# Mutating a minibinder against the helical face of BetI

The binder covered a helical surface of BetI, an HTH-type transcriptional regulator from Rhizobium meliloti. On that surface, leucine, isoleucine, valine and tyrosine side chains lie among numerous arginines.

Target sequence: MPKVGMEPVRRKALVDAALRVIGDQGTLAVTMSEIARTAGVSPALAHHYFGSKEQLLIATIRSLLGKLRDDAVAAMKAAATPRERVSALIRVSFRADQFAPETVAAWLAFYSEAQRSEEVRRLLVIYARRLRSNLLVGLRALCPADDAERIAEGAAAMIDGLYIRQSLKSAPISIEASVALTEDYVNAHLRANGDGKYPSPRV

Starting 76-residue minibinder: MTEGEILEIFANLATAKEAIKALKETVKNGQKLTAQQVAENALFLLLLEDDEDTKKELKKALNDFLIAQGEEPIKF

Structure prediction before any mutation:
């Protein structure tokens, strides 16, 4: 019988271990050996799969972005109105798995690495542009285009800012509060720019 | 279809293969769109795609779309 391939399982284990190790330490100054040990994989096999720690880091970022994509697409497809589509994107950004301490710490480490790695910077920039584009699809149905662009930029910035603040708190802001703050921002600007012309958000 | 409806389709795509199909249909139908938003969604899916043949096909489909919109192709 042909051997069952273990590569997808071991690649996933290494990616999951990288997230845990980076998240626990709050830094990218971890070693391939440390990540491999955590995954139950030899360092030699880890180098065979990824080539370098830097490529494992890239794969880890891609894994987190893939999860965000899947959650966002599912939520957007389920939304019945443009306003619900905007809410869906906000809620996905604050899902419990995305707000987990190790995930938040890993994101902060990735943003720091983007300052000296063009490959990491490109990944994060492309994600930020997709989030903005997806918010605009809903917002352009709710207000004039220039206002929609400004609101999308502000909402995305608020999501980013709440992530940063979550990482610094000993008593974190609840998911519900984070969603509400971002929703309140969007609602306030929709009322100011589209007063009476568009469906009112629920109070 | 309106531009908004087409852009929503691109925002809802989960895979590079879906993006390839959508890009080809847009070119086939001669639809004019905000090329930046379409490209941003396609590039994100390209970035997450592991299969090299699918990546090559998406790069080509995206550049065919950009040329059809009167835009410069992306140098990959």
């Amino acid at each position: 019988m042909p051997k069952v391939g273990m590569e997808p399982v071991r690649r996933k284990a290494l990616v999951d271990a990288a997230l845990r190790v980076i998240g626990d330490q709050g830094t990218l100054a971890v070693t391939m050996s440390e990540i491999a040990r955590t995954a139950g994989v030899s360092p030699a096999l880890a180098h065979h799969y990824f080539g370098s720690k830097e490529q494992l880091l890239i794969a880890t970022i891609r894994s987190l972005l893939g999860k965000l994509r899947d959650d966002a697409v599912a939520a957007m497809k389920a939304a019945a109105t443009p306003r619900e589509r905007v809410s869906a994107l906000i809620r996905v950004s604050f899902r419990a798995d995305q707000f987990a301490p190790e995930t938040v710490a890993a994101w902060l480490a990735f943003y720091s690495e983007a300052q000296r790695s063009e490959e990491v910077r490109r990944l994060l920039v492309i994600y930020a542009r997709r989030l903005r584009s997806n918010l605009l699809v809903g917002l352009r149905a709710l207000c004039p285009a220039d206002d929609a662009e400004r609101i999308a930029e502000g909402a995305a910035a608020m999501i980013d800012g709440l992530y940063i603040r979550q990482s610094l708190k000993s008593a974190p802001i609840s998911i519900e509060a984070s969603v509400a703050l971002t929703e309140d921002y969007v609602n306030a600007h929709l009322r100011a720019n589209g007063d009476g012309k568009y469906p009112s958000p629920r109070v | 279809m309106t531009e908004g409806e087409i852009l929503e389709i691109f925002a809802n795509l989960a895979t590079a293969k879906e993006a390839i199909k959508a890009l080809k249909e847009t070119v086939k139908n001669g639809q004019k769109l905000t090329a930046q938003q379409v490209a941003e969604n396609a590039l994100f899916l390209l970035l997450l795609e592991d299969d090299e043949d699918t990546k090559k096909e998406l790069k080509k489909a995206l550049n065919d779309f950009l040329i059809a919109q009167g835009e410069e192709p992306i140098k990959f």

All structures and binding effects here were predicted computationally, and none was measured. Of the residues named below, those numbered up to 50 are the binder's, and higher numbers are the target's.

## Step 1: Glu8Tyr and Leu47Trp

Glu8Tyr in helix 1 and Leu47Trp in helix 3 gave a poorer predicted binder than the start. Tyr8 traded a salt bridge with target Arg85 for a hydrogen bond to the Met76 backbone, while Trp47 lay against Arg122 instead of Leu123. Either mutation could have been responsible.

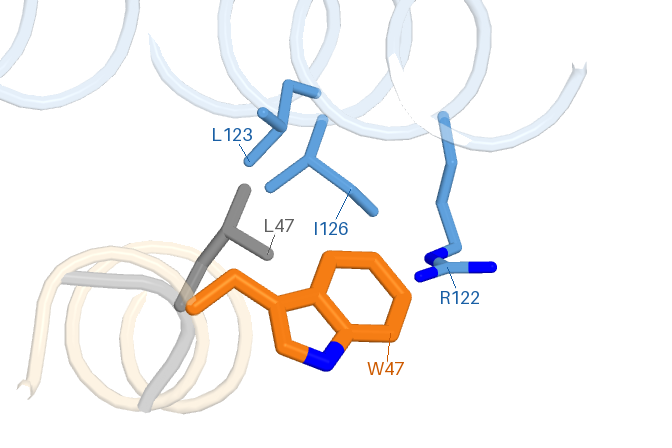
Leu47Trp near target Arg122, Leu123 and Ile126, with the old side chain gray, the new one orange and target residues blue. Each close-up shows one of several predicted models, with close polar atoms joined by dashes; the discussion ignores those that don't recur across predictions.

## Step 2: Phe44Asp and Leu47Trp

With Phe44Asp and Leu47Trp, predicted affinity fell sharply. Phe44, on helix 3, had rested against target Leu65, Arg69, Ile126, Tyr127 and Arg130. A small carboxylate probably suited that largely nonpolar site badly, but the variant could not be placed reliably, and Trp47 may have contributed.

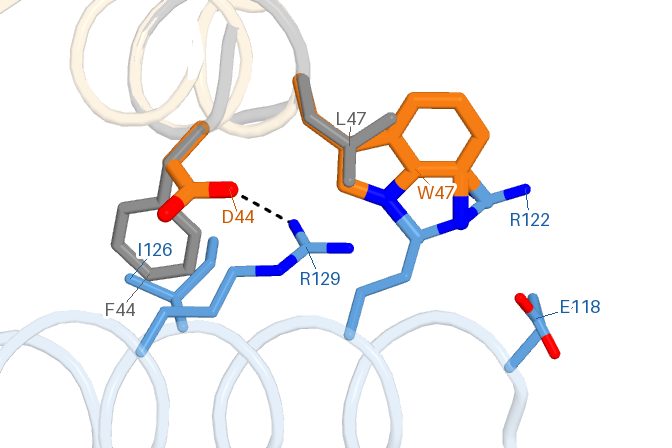
Phe44Asp and Leu47Trp near target Glu118, Arg122, Ile126 and Arg129, with the old binder overlaid on the new pose.

## Step 3: Leu7Thr

Leu7Thr, in helix 1, ranked lower than the start. Both side chains only grazed target Val137, so local contacts did not explain the result. Farther away, Asp50 lost its salt bridge to Arg62.

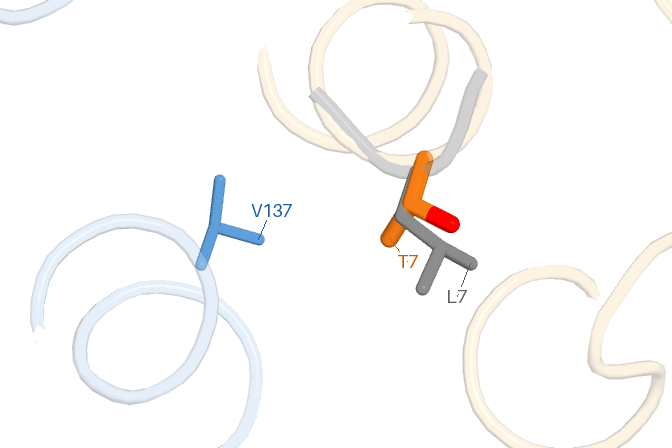
Leu7Thr beside target Val137.

## Step 4: Glu40Asp

Glu40Asp, in helix 3, made a better predicted binder and was carried forward. The shorter acid kept its hydrogen bond to target Ser133 and added a salt bridge to Arg129, apparently placing the same charge more favorably. Neighboring Asn41 gained a hydrogen bond to Asn134.

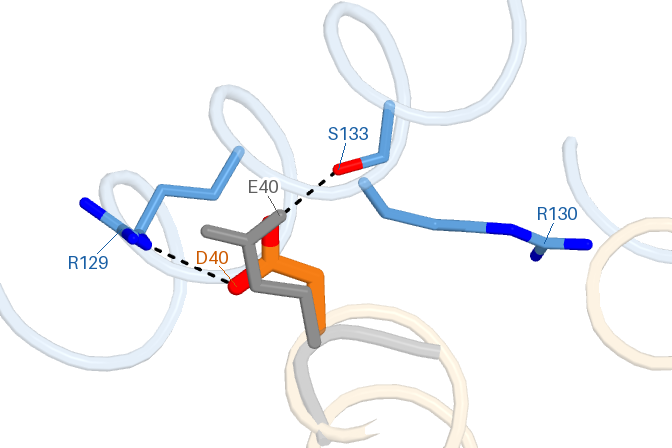
Glu40Asp with target Arg129, Arg130 and Ser133.

## Step 5: Leu48Trp

Leu48Trp, at the end of helix 3, ranked far below the best design so far. Leucine had fitted against target Arg62, Leu65 and Arg69. The indole reached Gly66, but Ala14 lost its contacts with Arg69 and Val73, and Leu47 its backbone hydrogen bond to Arg62. The bulk may have shifted this version of the binder.

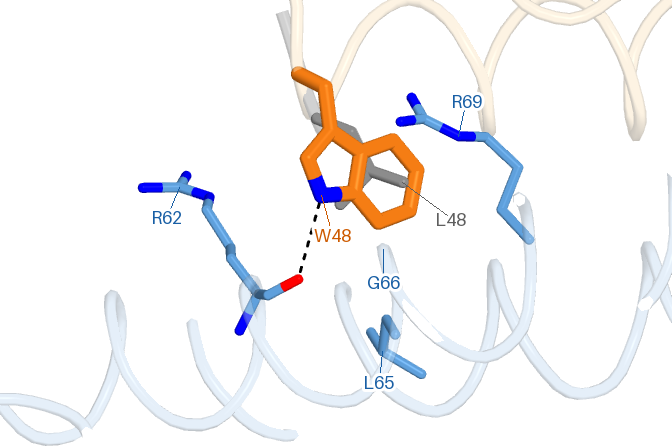
Leu48Trp among target Arg62, Leu65, Gly66 and Arg69.

## Step 6: Asn12Thr and Asp40Trp

Combining Asn12Thr, in helix 1, with Asp40Trp lowered predicted affinity. Thr12 gave up the hydrogen bond to target Arg85, and Trp40 leaned on Ile126 and Arg129 without aspartate's salt bridge or hydrogen bond. The new packing seemingly did not repay those polar losses.

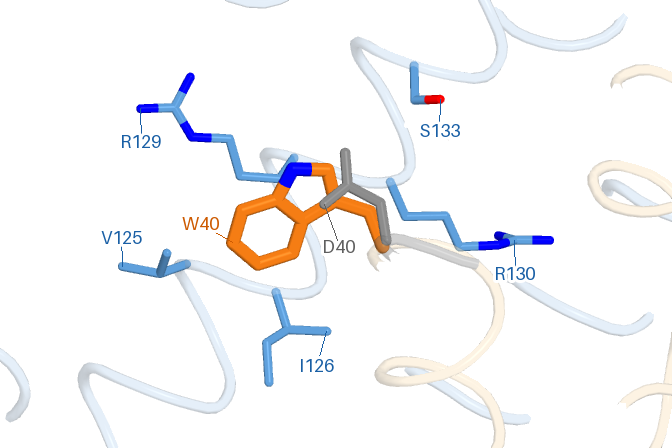
Asp40Trp with target Ile126, Arg129 and Ser133.

## Step 7: Asn12Glu and Leu47Ala

Asn12Glu with Leu47Ala ranked higher, and both were kept. Glu12 turned the hydrogen bond with target Arg85 into a salt bridge. Ala47 no longer reached Leu123 or Ile126, although its backbone still held Arg62. The charge pair was a plausible source of the gain, but neither mutation was tested alone.

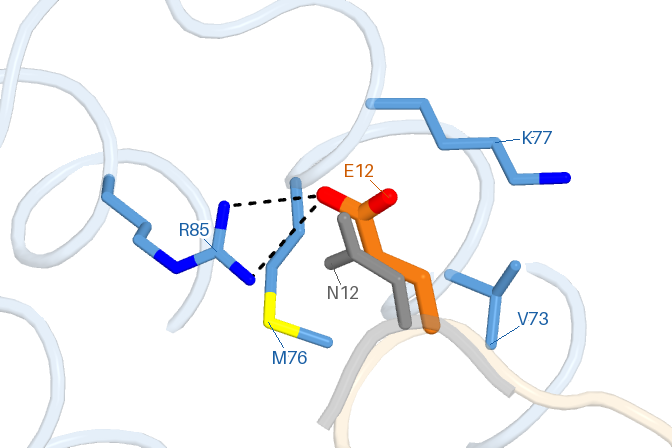
Asn12Glu with target Val73, Met76, Lys77 and Arg85.

## Step 8: Glu8Trp and Ala47Asp

The Glu8Trp and Ala47Asp variant was a poorer predicted binder. Trp8 added contact with target Pro82, and Asp47 formed a salt bridge with Arg122. However, Arg62 lost both its hydrogen bond to the Leu48 backbone and its salt bridge to Asp50, which may have outweighed those additions.

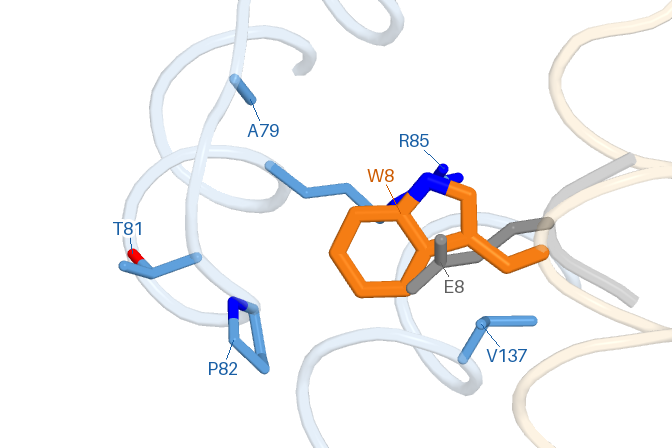
Glu8Trp near target Pro82, Arg85 and Val137.

## Step 9: Gln37Ile

Gln37Ile, in helix 3, raised predicted affinity and joined the best design so far. Glutamine had hydrogen-bonded to target Arg140 and the Ser133 backbone. Isoleucine nestled against Ser133, Leu136 and Val137, and Leu7 also closed onto Val137. Covering this hydrophobic patch was apparently worth more than the hydrogen bonds.

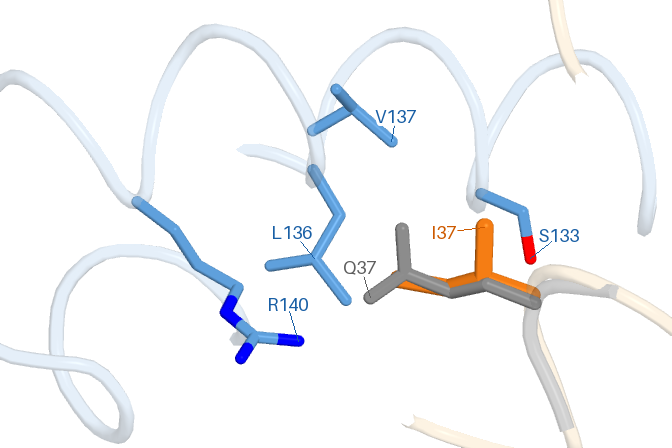
Gln37Ile with target Ser133, Leu136, Val137 and Arg140.

## Step 10: Glu12Met and Leu48Trp

Glu12Met plus Leu48Trp left the ranking essentially unchanged, and neither was kept. Met12 touched target Met76 and Lys77 but gave up the Arg85 salt bridge. Trp48 now lay against Arg62, Leu65 and Leu123. Its cost in step 5 may have depended on the surrounding sequence, or Met12 may have offset it here.

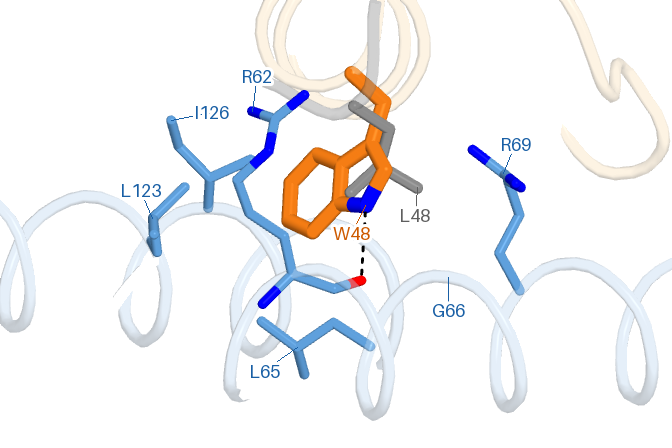
Leu48Trp near target Arg62, Leu65, Arg69 and Leu123.

## Step 11: Gly4Gln

Gly4Gln, early in helix 1, ranked about level and was set aside. Glycine had only brushed target Val137, whereas glutamine hydrogen-bonded to its backbone. Such a peripheral bond may gain little over bonding to water.

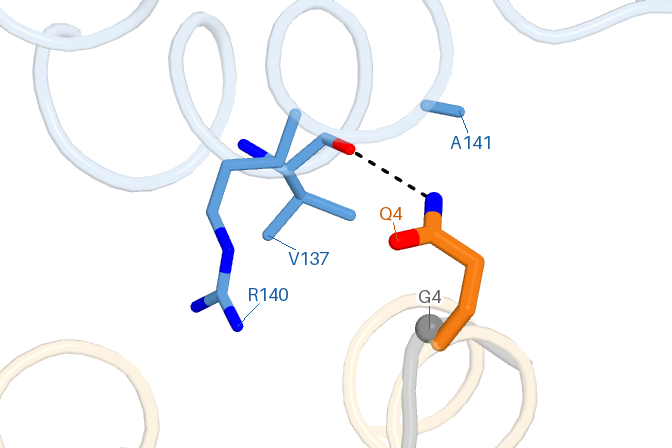
Gly4Gln near target Val137, Arg140 and Ala141.

## Step 12: Ala11Lys and Leu48Asn

Ala11Lys and Leu48Asn produced a far poorer predicted binder. Ala11, in helix 1, had sat against target Met76 and Asn134, where lysine might not fit, and asparagine removed leucine's nonpolar surface beside Leu65. With no dependable model of this complex, both explanations remained conjecture.

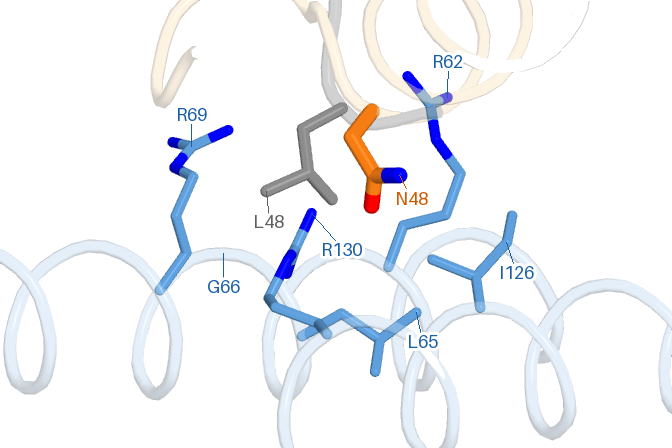
Leu48Asn with target Arg62, Leu65 and Arg69.

## Step 13: Thr34Asn

After Thr34Asn, in the loop before helix 3, predicted affinity held steady, and threonine stayed. Asparagine lost the hydrogen bond to target Arg140 and scarcely reached that residue, suggesting the bond mattered little.

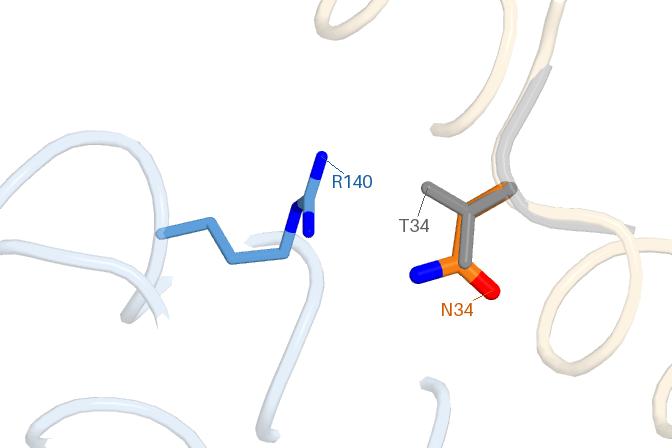
Thr34Asn beside target Arg140.

## Step 14: Asn41Gln

Asn41Gln, in helix 3, made no clear difference to the ranking and was not retained. The longer amide still hydrogen-bonded to target Arg130 and Asn134, which may explain the tolerance, although Asp40 lost its salt bridge to Arg129.

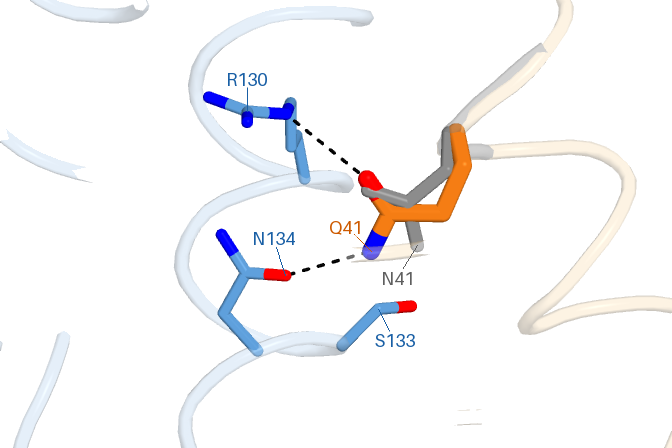
Asn41Gln with target Arg130, Ser133 and Asn134.

## Step 15: Ala14Lys

Ala14Lys, in the loop after helix 1, gave a comparable predicted binder, so alanine remained. Lysine added contact with target Val73. The hydrogen bond to Arg69 came from the binder's backbone and persisted with either side chain.

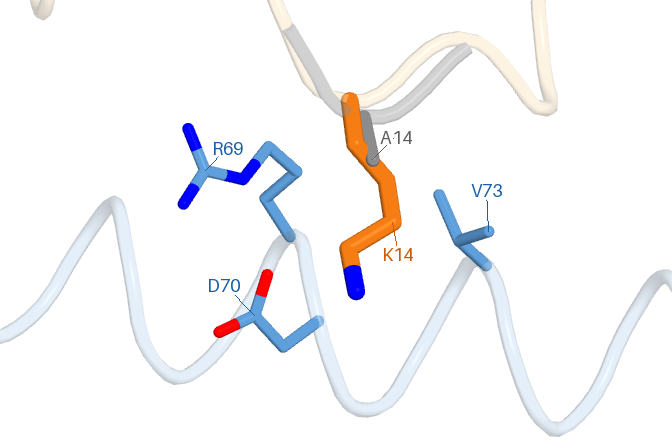
Ala14Lys near target Arg69, Asp70 and Val73.

## Step 16: Gly4Gln and Thr34His

Together, Gly4Gln and Thr34His ranked slightly higher, and both were kept. Gln4 again bonded to the backbone of target Val137, while His34 rested on Arg140 and hydrogen-bonded to Glu149. Since Gly4Gln alone had been neutral, the small gain probably came from histidine or from the combination.

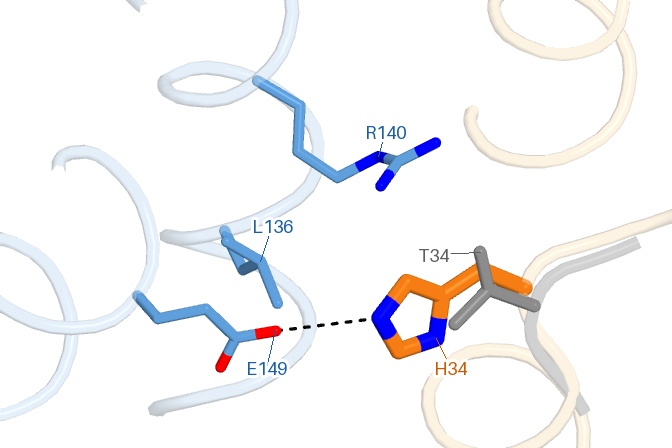
Thr34His with target Leu136, Arg140 and Glu149.

## The resulting design

The overall best design carried Gly4Gln, Asn12Glu, Thr34His, Gln37Ile, Glu40Asp and Leu47Ala. It ranked far higher than the start, and its interface was predicted with confidence.

Final sequence: MTEQEILEIFAELATAKEAIKALKETVKNGQKLHAQIVADNALFLLALEDDEDTKKELKKALNDFLIAQGEEPIKF

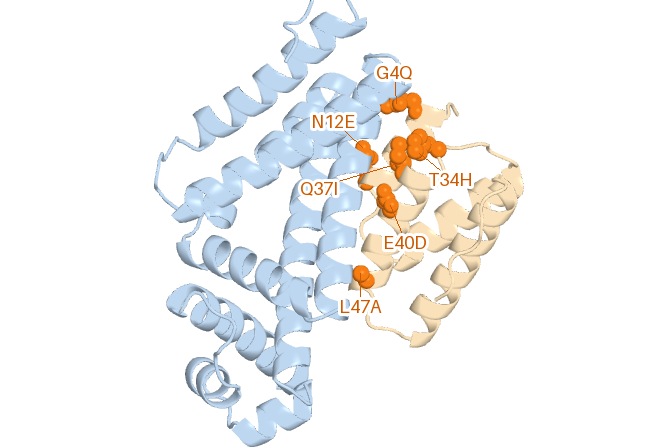
The final complex, with the target pale blue, the binder pale orange and side chains that differ from the start as orange spheres.

## What BetI wants from a binder

The predictions favored nonpolar contacts along helix 3: Phe44 among target Leu65, Ile126 and Tyr127, Leu48 against Leu65, and Ile37 over Leu136 and Val137. Around these, they favored acids facing arginines, with Glu8 and Glu12 at Arg85, the short Asp40 at Arg129, and Asp50 at Arg62. The binder backbone at positions 47 to 49 also held Arg62, and several lower-ranked variants lost bonds to that arginine.

Either amide served at position 41, alanine sufficed at 47, and positions 4, 14 and 34 offered little gain. The predictions argued against threonine at 7 and made tryptophan at 48 a risk. More tentatively, since these mutations came in pairs, they disfavored aromatics replacing the acids at 8 and 40, tryptophan or aspartate at 47, and above all charged or polar replacements for Ala11, Phe44 and Leu48.